Designing a nanobody against a Salvia ginkbilobin-like protein

The target was the antifungal ginkbilobin-like protein from Salvia, possibly a single domain of it: MGILLMVAESSADTTITQWRCNADEYSANDAYAANVEYIEVMLVSVTPNVGYYYNTQSPADTDICYGLATCSAALTNNDCSDCLSAATASAKEICPFKIGAMVHMVDFALRYENYFFY

The starting nanobody, numbered sequentially rather than by an antibody scheme, was: EVQLVESGGGLVQPGGSLTLSCAASGSISSFDSLAWYRQAPGKKRELVAGINDDGSTLYMDSVKGRFTISRDNAKNSVYLQMNSLRAEDTAVYYCAAIRETSPLKLRAYWGQGTLVTVSS

Folding the sequences together gives this model.
Amino acid sequence: MGILLMVAESSADTTITQWRCNADEYSANDAYAANVEYIEVMLVSVTPNVGYYYNTQSPADTDICYGLATCSAALTNNDCSDCLSAATASAKEICPFKIGAMVHMVDFALRYENYFFY
Amino acid sequence: EVQLVESGGGLVQPGGSLTLSCAASGSISSFDSLAWYRQAPGKKRELVAGINDDGSTLYMDSVKGRFTISRDNAKNSVYLQMNSLRAEDTAVYYCAAIRETSPLKLRAYWGQGTLVTVSS
């Protein structure tokens, strides 16, 4: 496979309309860090294929990360995926190492927390 | 329902300052966030600065250190102090009040905008 993963560029409106960070932090060495990454990967990869609304939790029994993502029905599958990838990058920038983060843009949004919220 | 009215826009020289005000017709304390957006001709509307109900703020990179968002719940008002203005800050500025109605679902209320022109 020779296709490079593109930086998320999209015709979707990427204007941030809301953000929120959980005040608590985790360390890069915590088990939770891997669970956040799992959630981010799953939100990006699965949401376009299951109707543009997707919630899930990390598979471990402990330090569970819960995630939710949405895309506007007007987006293509590729746009939804690219936009959610950009949203994960924005969450890392705005809420670095925060136990929870939410980034909402005009056409898509995602959130993760260490508690059930959906 | 809330109505938002911006004021304070105008013509200013590069390096100058302006204070934008946004008056709400009702209480702003119930919103999850308040924000200023701007739209230059031929460009998408973009977030300039936001302030959440917990006081945390977010600024776009090009305005950090120059612009300050603030709120006065008693006056139902939101402000944007703009210092060291540059030509690229020329745009219509919009105030917005945002409420989360369910997880990841927002309702936004917008003002009509106020024009800021930075030119010699």

Nothing was tested at the bench, so every structure and effect on binding here is a prediction.

1. The predicted binding outlook for I98V with L106I was positive. In the binder's CDR3, I98 had only grazed target T17, whereas the smaller valine settled against target Q18. I106 kept leucine's contacts with target T17, Q18 and H104. The pair may have fitted this strand better, although binder L58 lost touch with target I16. This mutant became the running best.

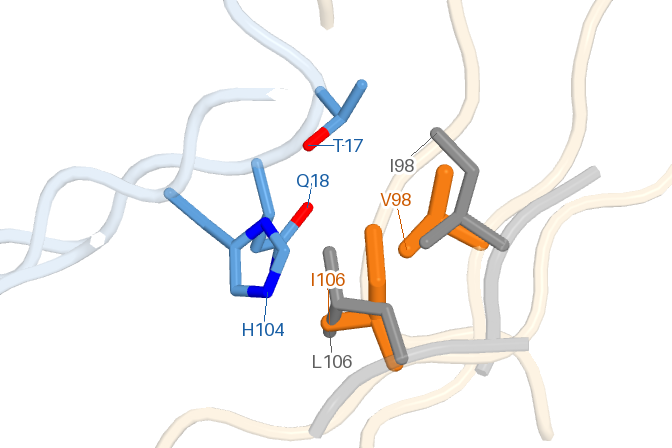
L106I and I98V are shown with target T17, Q18 and H104, with old side chains gray, new ones orange and target residues blue. Only one of the repeated predictions is pictured each time, with dashes for its possible hydrogen bonds; the discussion ignores those that don't recur across predictions.

2. The predicted effect of N52S and E100D on binding, judged against the running best, was a large reduction. N52 in CDR2 had rested on target W19 and hydrogen-bonded to its backbone, while E100 in CDR3 had formed a salt bridge with target R111. The mutant could not be placed reliably, perhaps because the shorter side chains fell short of their partners.

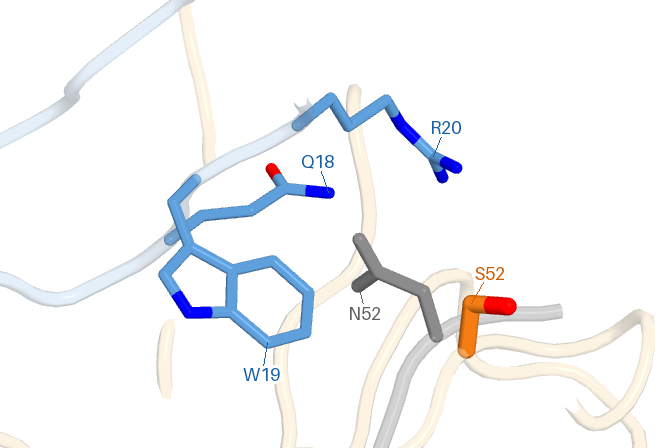
N52S is shown with target Q18, W19 and R20.

3. Bearing G50A and D53E in CDR2, the binder was predicted to bind far less strongly. A50 leaned on target W19, and E53 kept the salt bridge to target R20, so the local contacts did not explain the drop. Farther away, binder L104 lost its backbone hydrogen bond to target H104, suggesting that the added bulk had shifted the binder.

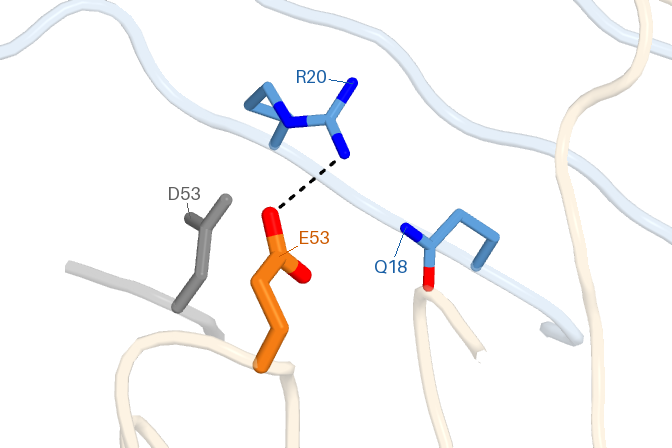
D53E is shown with target Q18 and R20.

4. For G50L with E100D, the computed outlook was strongly negative. No convincing complex emerged. Leucine may have crowded target W19, which glycine had just brushed, while aspartate shortened the side chain that had reached target R111.

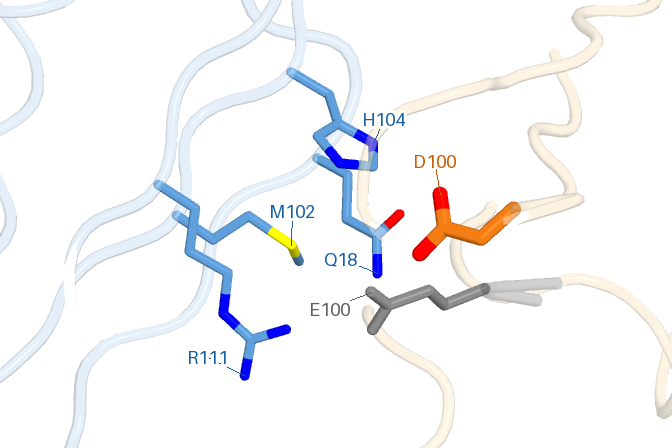
E100D is shown with target Q18, M102, H104 and R111.

5. The modelled effect of L104F and I106Q was a steep fall in binding. Binder L104 had nestled among target L68, A69, M102, A109, L110 and R111. The mutant's position was uncertain, but a rigid ring may have overfilled that largely hydrophobic pocket, while glutamine made the contact at binder position 106 polar.

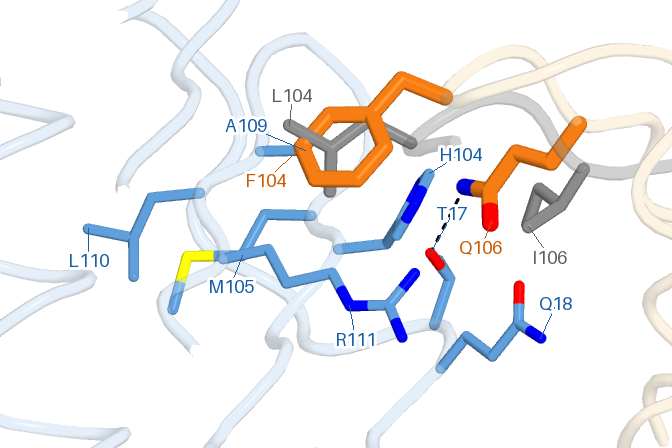
L104F and I106Q are shown with target T17, Q18, H104, M105, A109, L110 and R111.

6. With S33I and D53N, the binder was expected to bind much more weakly. In CDR1, I33 exchanged serine's hydrogen bond to target Q18 for packing against Q18 and W19. The uncharged N53 lost the salt bridge to target R20. Binder E100 picked up that arginine, apparently without making up the difference.

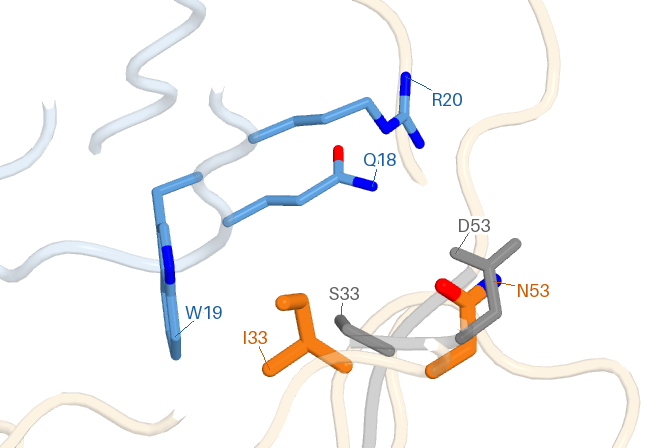
S33I and D53N are shown with target Q18, W19 and R20.

7. The predicted outlook for D32E with P103G was sharply negative. Lengthening the CDR1 acid broke its salt bridge to target R20. Glycine gave up proline's contact with target F117 and may have loosened CDR3, where E100 lost target R111 and L104 lost target A69.

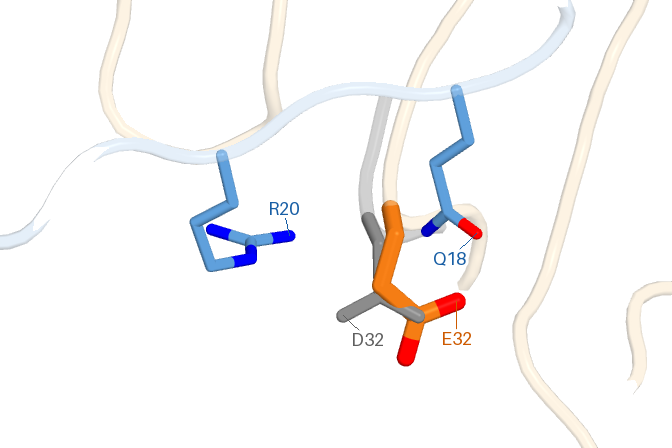
D32E is shown with target Q18 and R20.

8. The computed effect of G50Y and L104V was a large loss of binding. No dependable arrangement was found. Tyrosine may have been too bulky beside target W19, and valine too short to fill leucine's pocket.

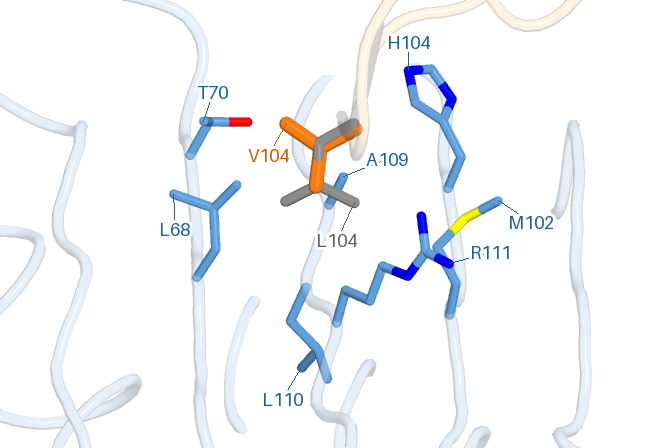
L104V is shown with target L68, T70, M102, H104, A109, L110 and R111.

9. Carrying N52Q, L58V, V98F and I106L, the binder was predicted to bind far more weakly. Q52 hydrogen-bonded to the backbone of target C21 instead of W19, and the shorter V58 no longer reached target I94. F98 moved from target Q18 to T17, which L106 stopped touching. Side-chain length and shape seemed to matter along this strand.

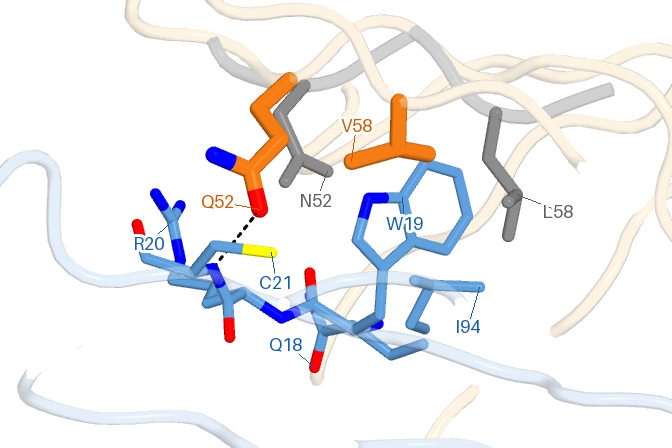
N52Q and L58V are shown with target Q18, W19, R20, C21 and I94.

10. For F31I, S33T, R107I and A108I, the modelled outlook was positive. T33 traded serine's hydrogen bond to target Q18 for contact with target W19, and I108 reached target T17, which alanine had not. Binder positions 31 and 107 made no lasting contact before or after, and binder L58 regained target I16. The extra nonpolar packing plausibly helped, and all four changes joined the running best.

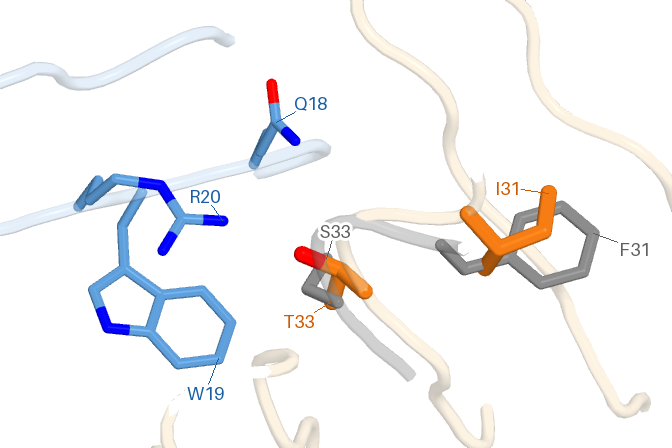
S33T and F31I are shown with target Q18, W19 and R20.

11. The expected effect of G50R, N52E, D53G and I106L was a severe drop in binding. The complex could not be modelled with confidence. The changes put a large charged residue near target W19 and replaced the side chains bonded to its backbone and to target R20, any of which could have hurt.

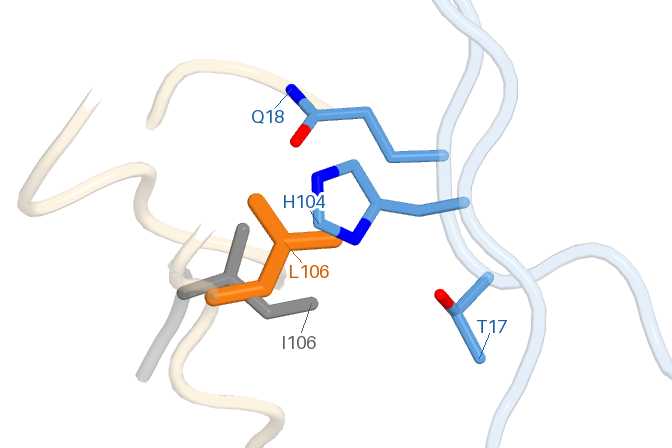
I106L is shown with target T17, Q18 and H104.

12. Bearing S102G and K105V, the binder was predicted to bind more strongly. Neither CDR3 position held a steady contact before or after, so the benefit was probably indirect, perhaps through loop shape. Binder E100 left target R111, lay against target Q18 and R20, and hydrogen-bonded to Q18. Binder L104 also lost contact with target R111. Both changes were carried forward.

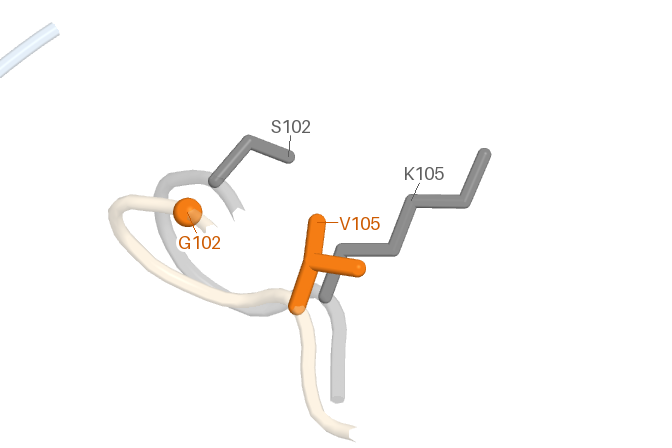
S102G and K105V are shown, with no target residue near enough to draw.

13. The computed outlook for N52F, S56M, V98I and L104Y was strongly negative. The binder found no reliable placement. Phenylalanine could not supply asparagine's hydrogen bond to the backbone of target W19, and tyrosine was perhaps too large and polar for the pocket around binder position 104.

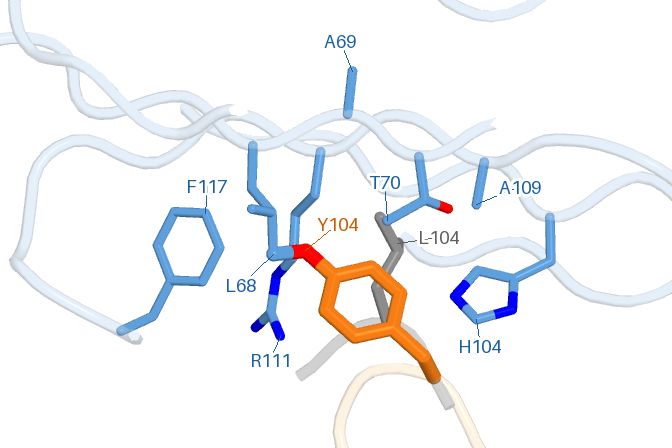
L104Y is shown with target L68, A69, T70, H104, A109, R111 and F117.

14. The predicted effect of E100W and I106T was a large reduction in binding. Tryptophan lay against target R20, M102 and R111, but gave up glutamate's salt bridge to R20 and hydrogen bond to target Q18. The smaller T106 kept target Q18 while losing T17 and H104. The new aromatic surface apparently did not repay those losses.

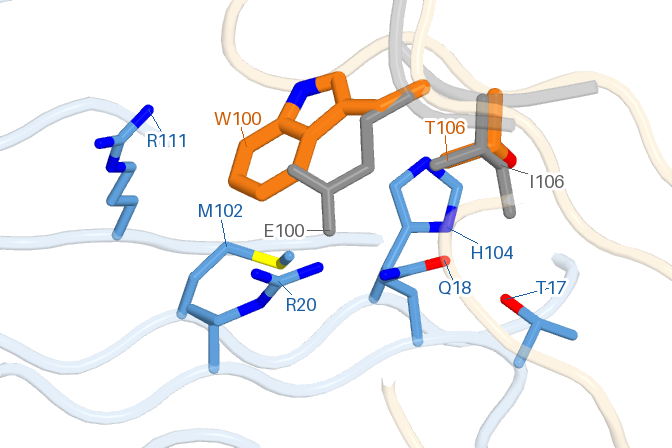
E100W and I106T are shown with target T17, Q18, R20, M102, H104 and R111.

15. With T33D and P103E, the binder was expected to bind far less tightly. T33, by now hydrogen-bonded to target Q18, had also touched target W19. Aspartate kept the bond, lost the packing and paired with target R20, while binder D32 and D53 lost their bridges to it, suggesting competition among the acids. E103 hydrogen-bonded to target Y53, but forfeited proline's contact with target F117 and backbone bond to target R111.

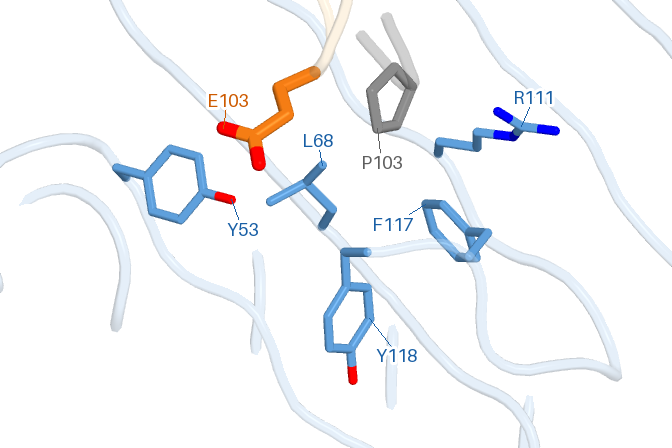
P103E is shown with target Y53, L68, R111, F117 and Y118.

16. For D53E, L58E, E100H and L104I, the modelled outlook was very poor. No trustworthy complex resulted. A charge at binder position 58 probably suited target I16, W19 and I94 badly, histidine removed an acidic partner of target R20, and isoleucine altered the branching within the hydrophobic pocket.

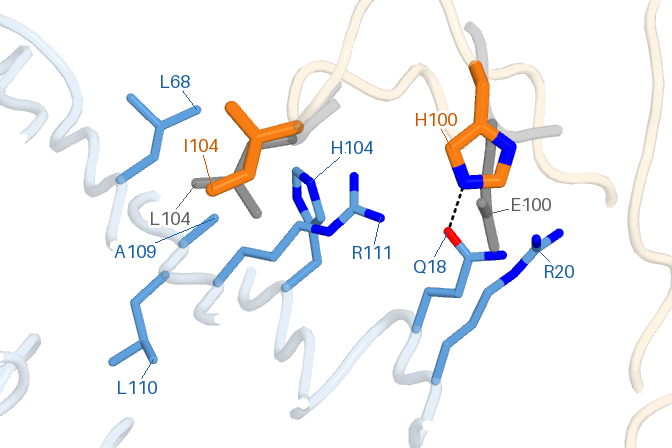
L104I and E100H are shown with target Q18, R20, L68, H104, A109, L110 and R111.

17. The computed effect of V98N and I106Y was a reduction in binding. N98 made hydrogen bonds to target Q18 and the T17 backbone, but Y106 touched only target H104, and binder E100 swung from target Q18 back to R111. The new bonds may not have offset the lost packing and the cost of stripping water from an amide.

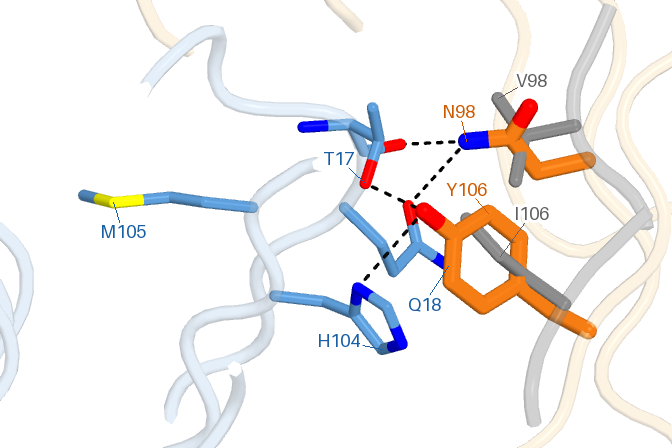
I106Y and V98N are shown with target T17, Q18, H104 and M105.

18. Carrying G50D and I108Y, the binder was predicted to bind much less strongly. Its placement was unresolved. Aspartate may have buried a charge beside target W19, and tyrosine may not have fitted where isoleucine had met target T17.

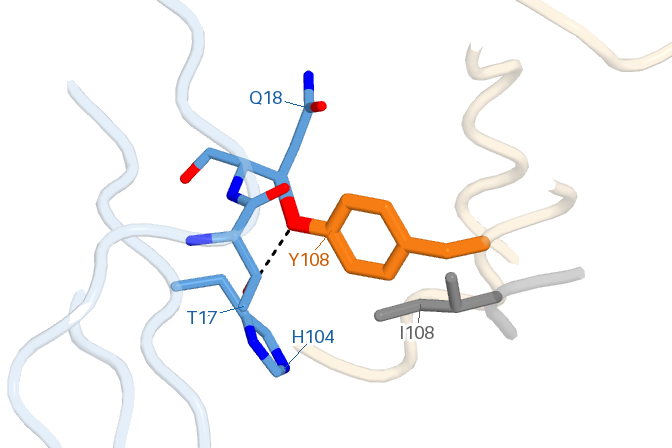
I108Y is shown with target T17, Q18 and H104.

19. The predicted outlook for G50M, N52Y, T57F and L58T was strongly negative. M50 reached target T17 and Q18, while F57 made no lasting contact. Y52 bonded to the backbone of target W19 without packing against it, and T58 lost target I16 and I94. Binder D53 also let go of target R20, suggesting that CDR2 had been displaced.

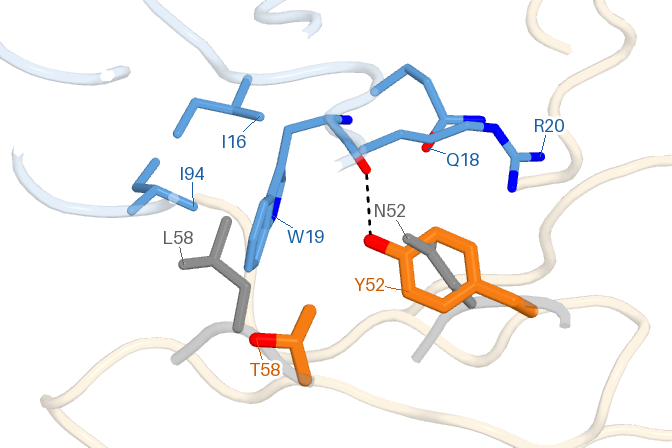
N52Y and L58T are shown with target I16, Q18, W19, R20 and I94.

The best design overall was mutant 12, which combined F31I, S33T, I98V, S102G, K105V, L106I, R107I and A108I. It was predicted to bind far better than the starting nanobody, through a confidently modelled interface. Its sequence was: EVQLVESGGGLVQPGGSLTLSCAASGSISSIDTLAWYRQAPGKKRELVAGINDDGSTLYMDSVKGRFTISRDNAKNSVYLQMNSLRAEDTAVYYCAAVRETGPLVIIIYWGQGTLVTVSS

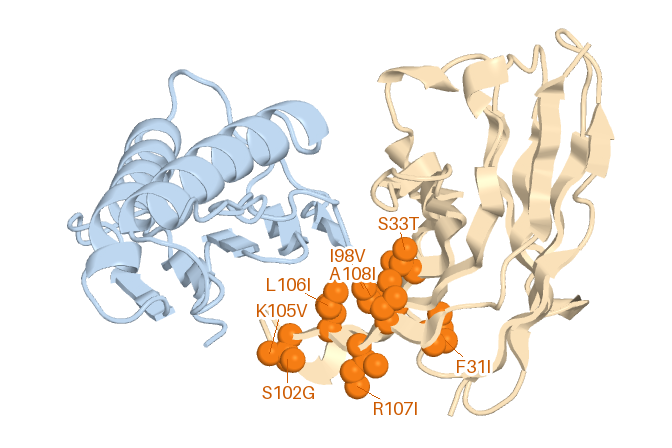
The final complex is shown with the target pale blue, the binder pale orange and the changed side chains as orange spheres.

So what did this target want from a binder? The predictions favored a close fit along target residues T15 to R20. Binder framework residues Y37, R45 and L47, never varied, held target T15 and I16. Around target W19, the preferred binder residues were a small threonine at 33, a backbone-bonding asparagine at 52, a hydrophobic leucine at 58 and a space-saving glycine at 50. Target R20 was met by the binder's acids D32, D53 and E100, whose lengths appeared to matter along with their charge.

In CDR3, the predictions favored leucine at 104 in the hydrophobic pocket, proline at 103 against target F117, and branched aliphatic side chains at 98, 106 and 108 over target T17 and Q18. They argued against any side chain at binder position 50, replacing N52 or L104, adding another acid near target R20, and putting polar residues at 58 or 106. Because every mutant combined changes, these preferences remain inferences about each position's share.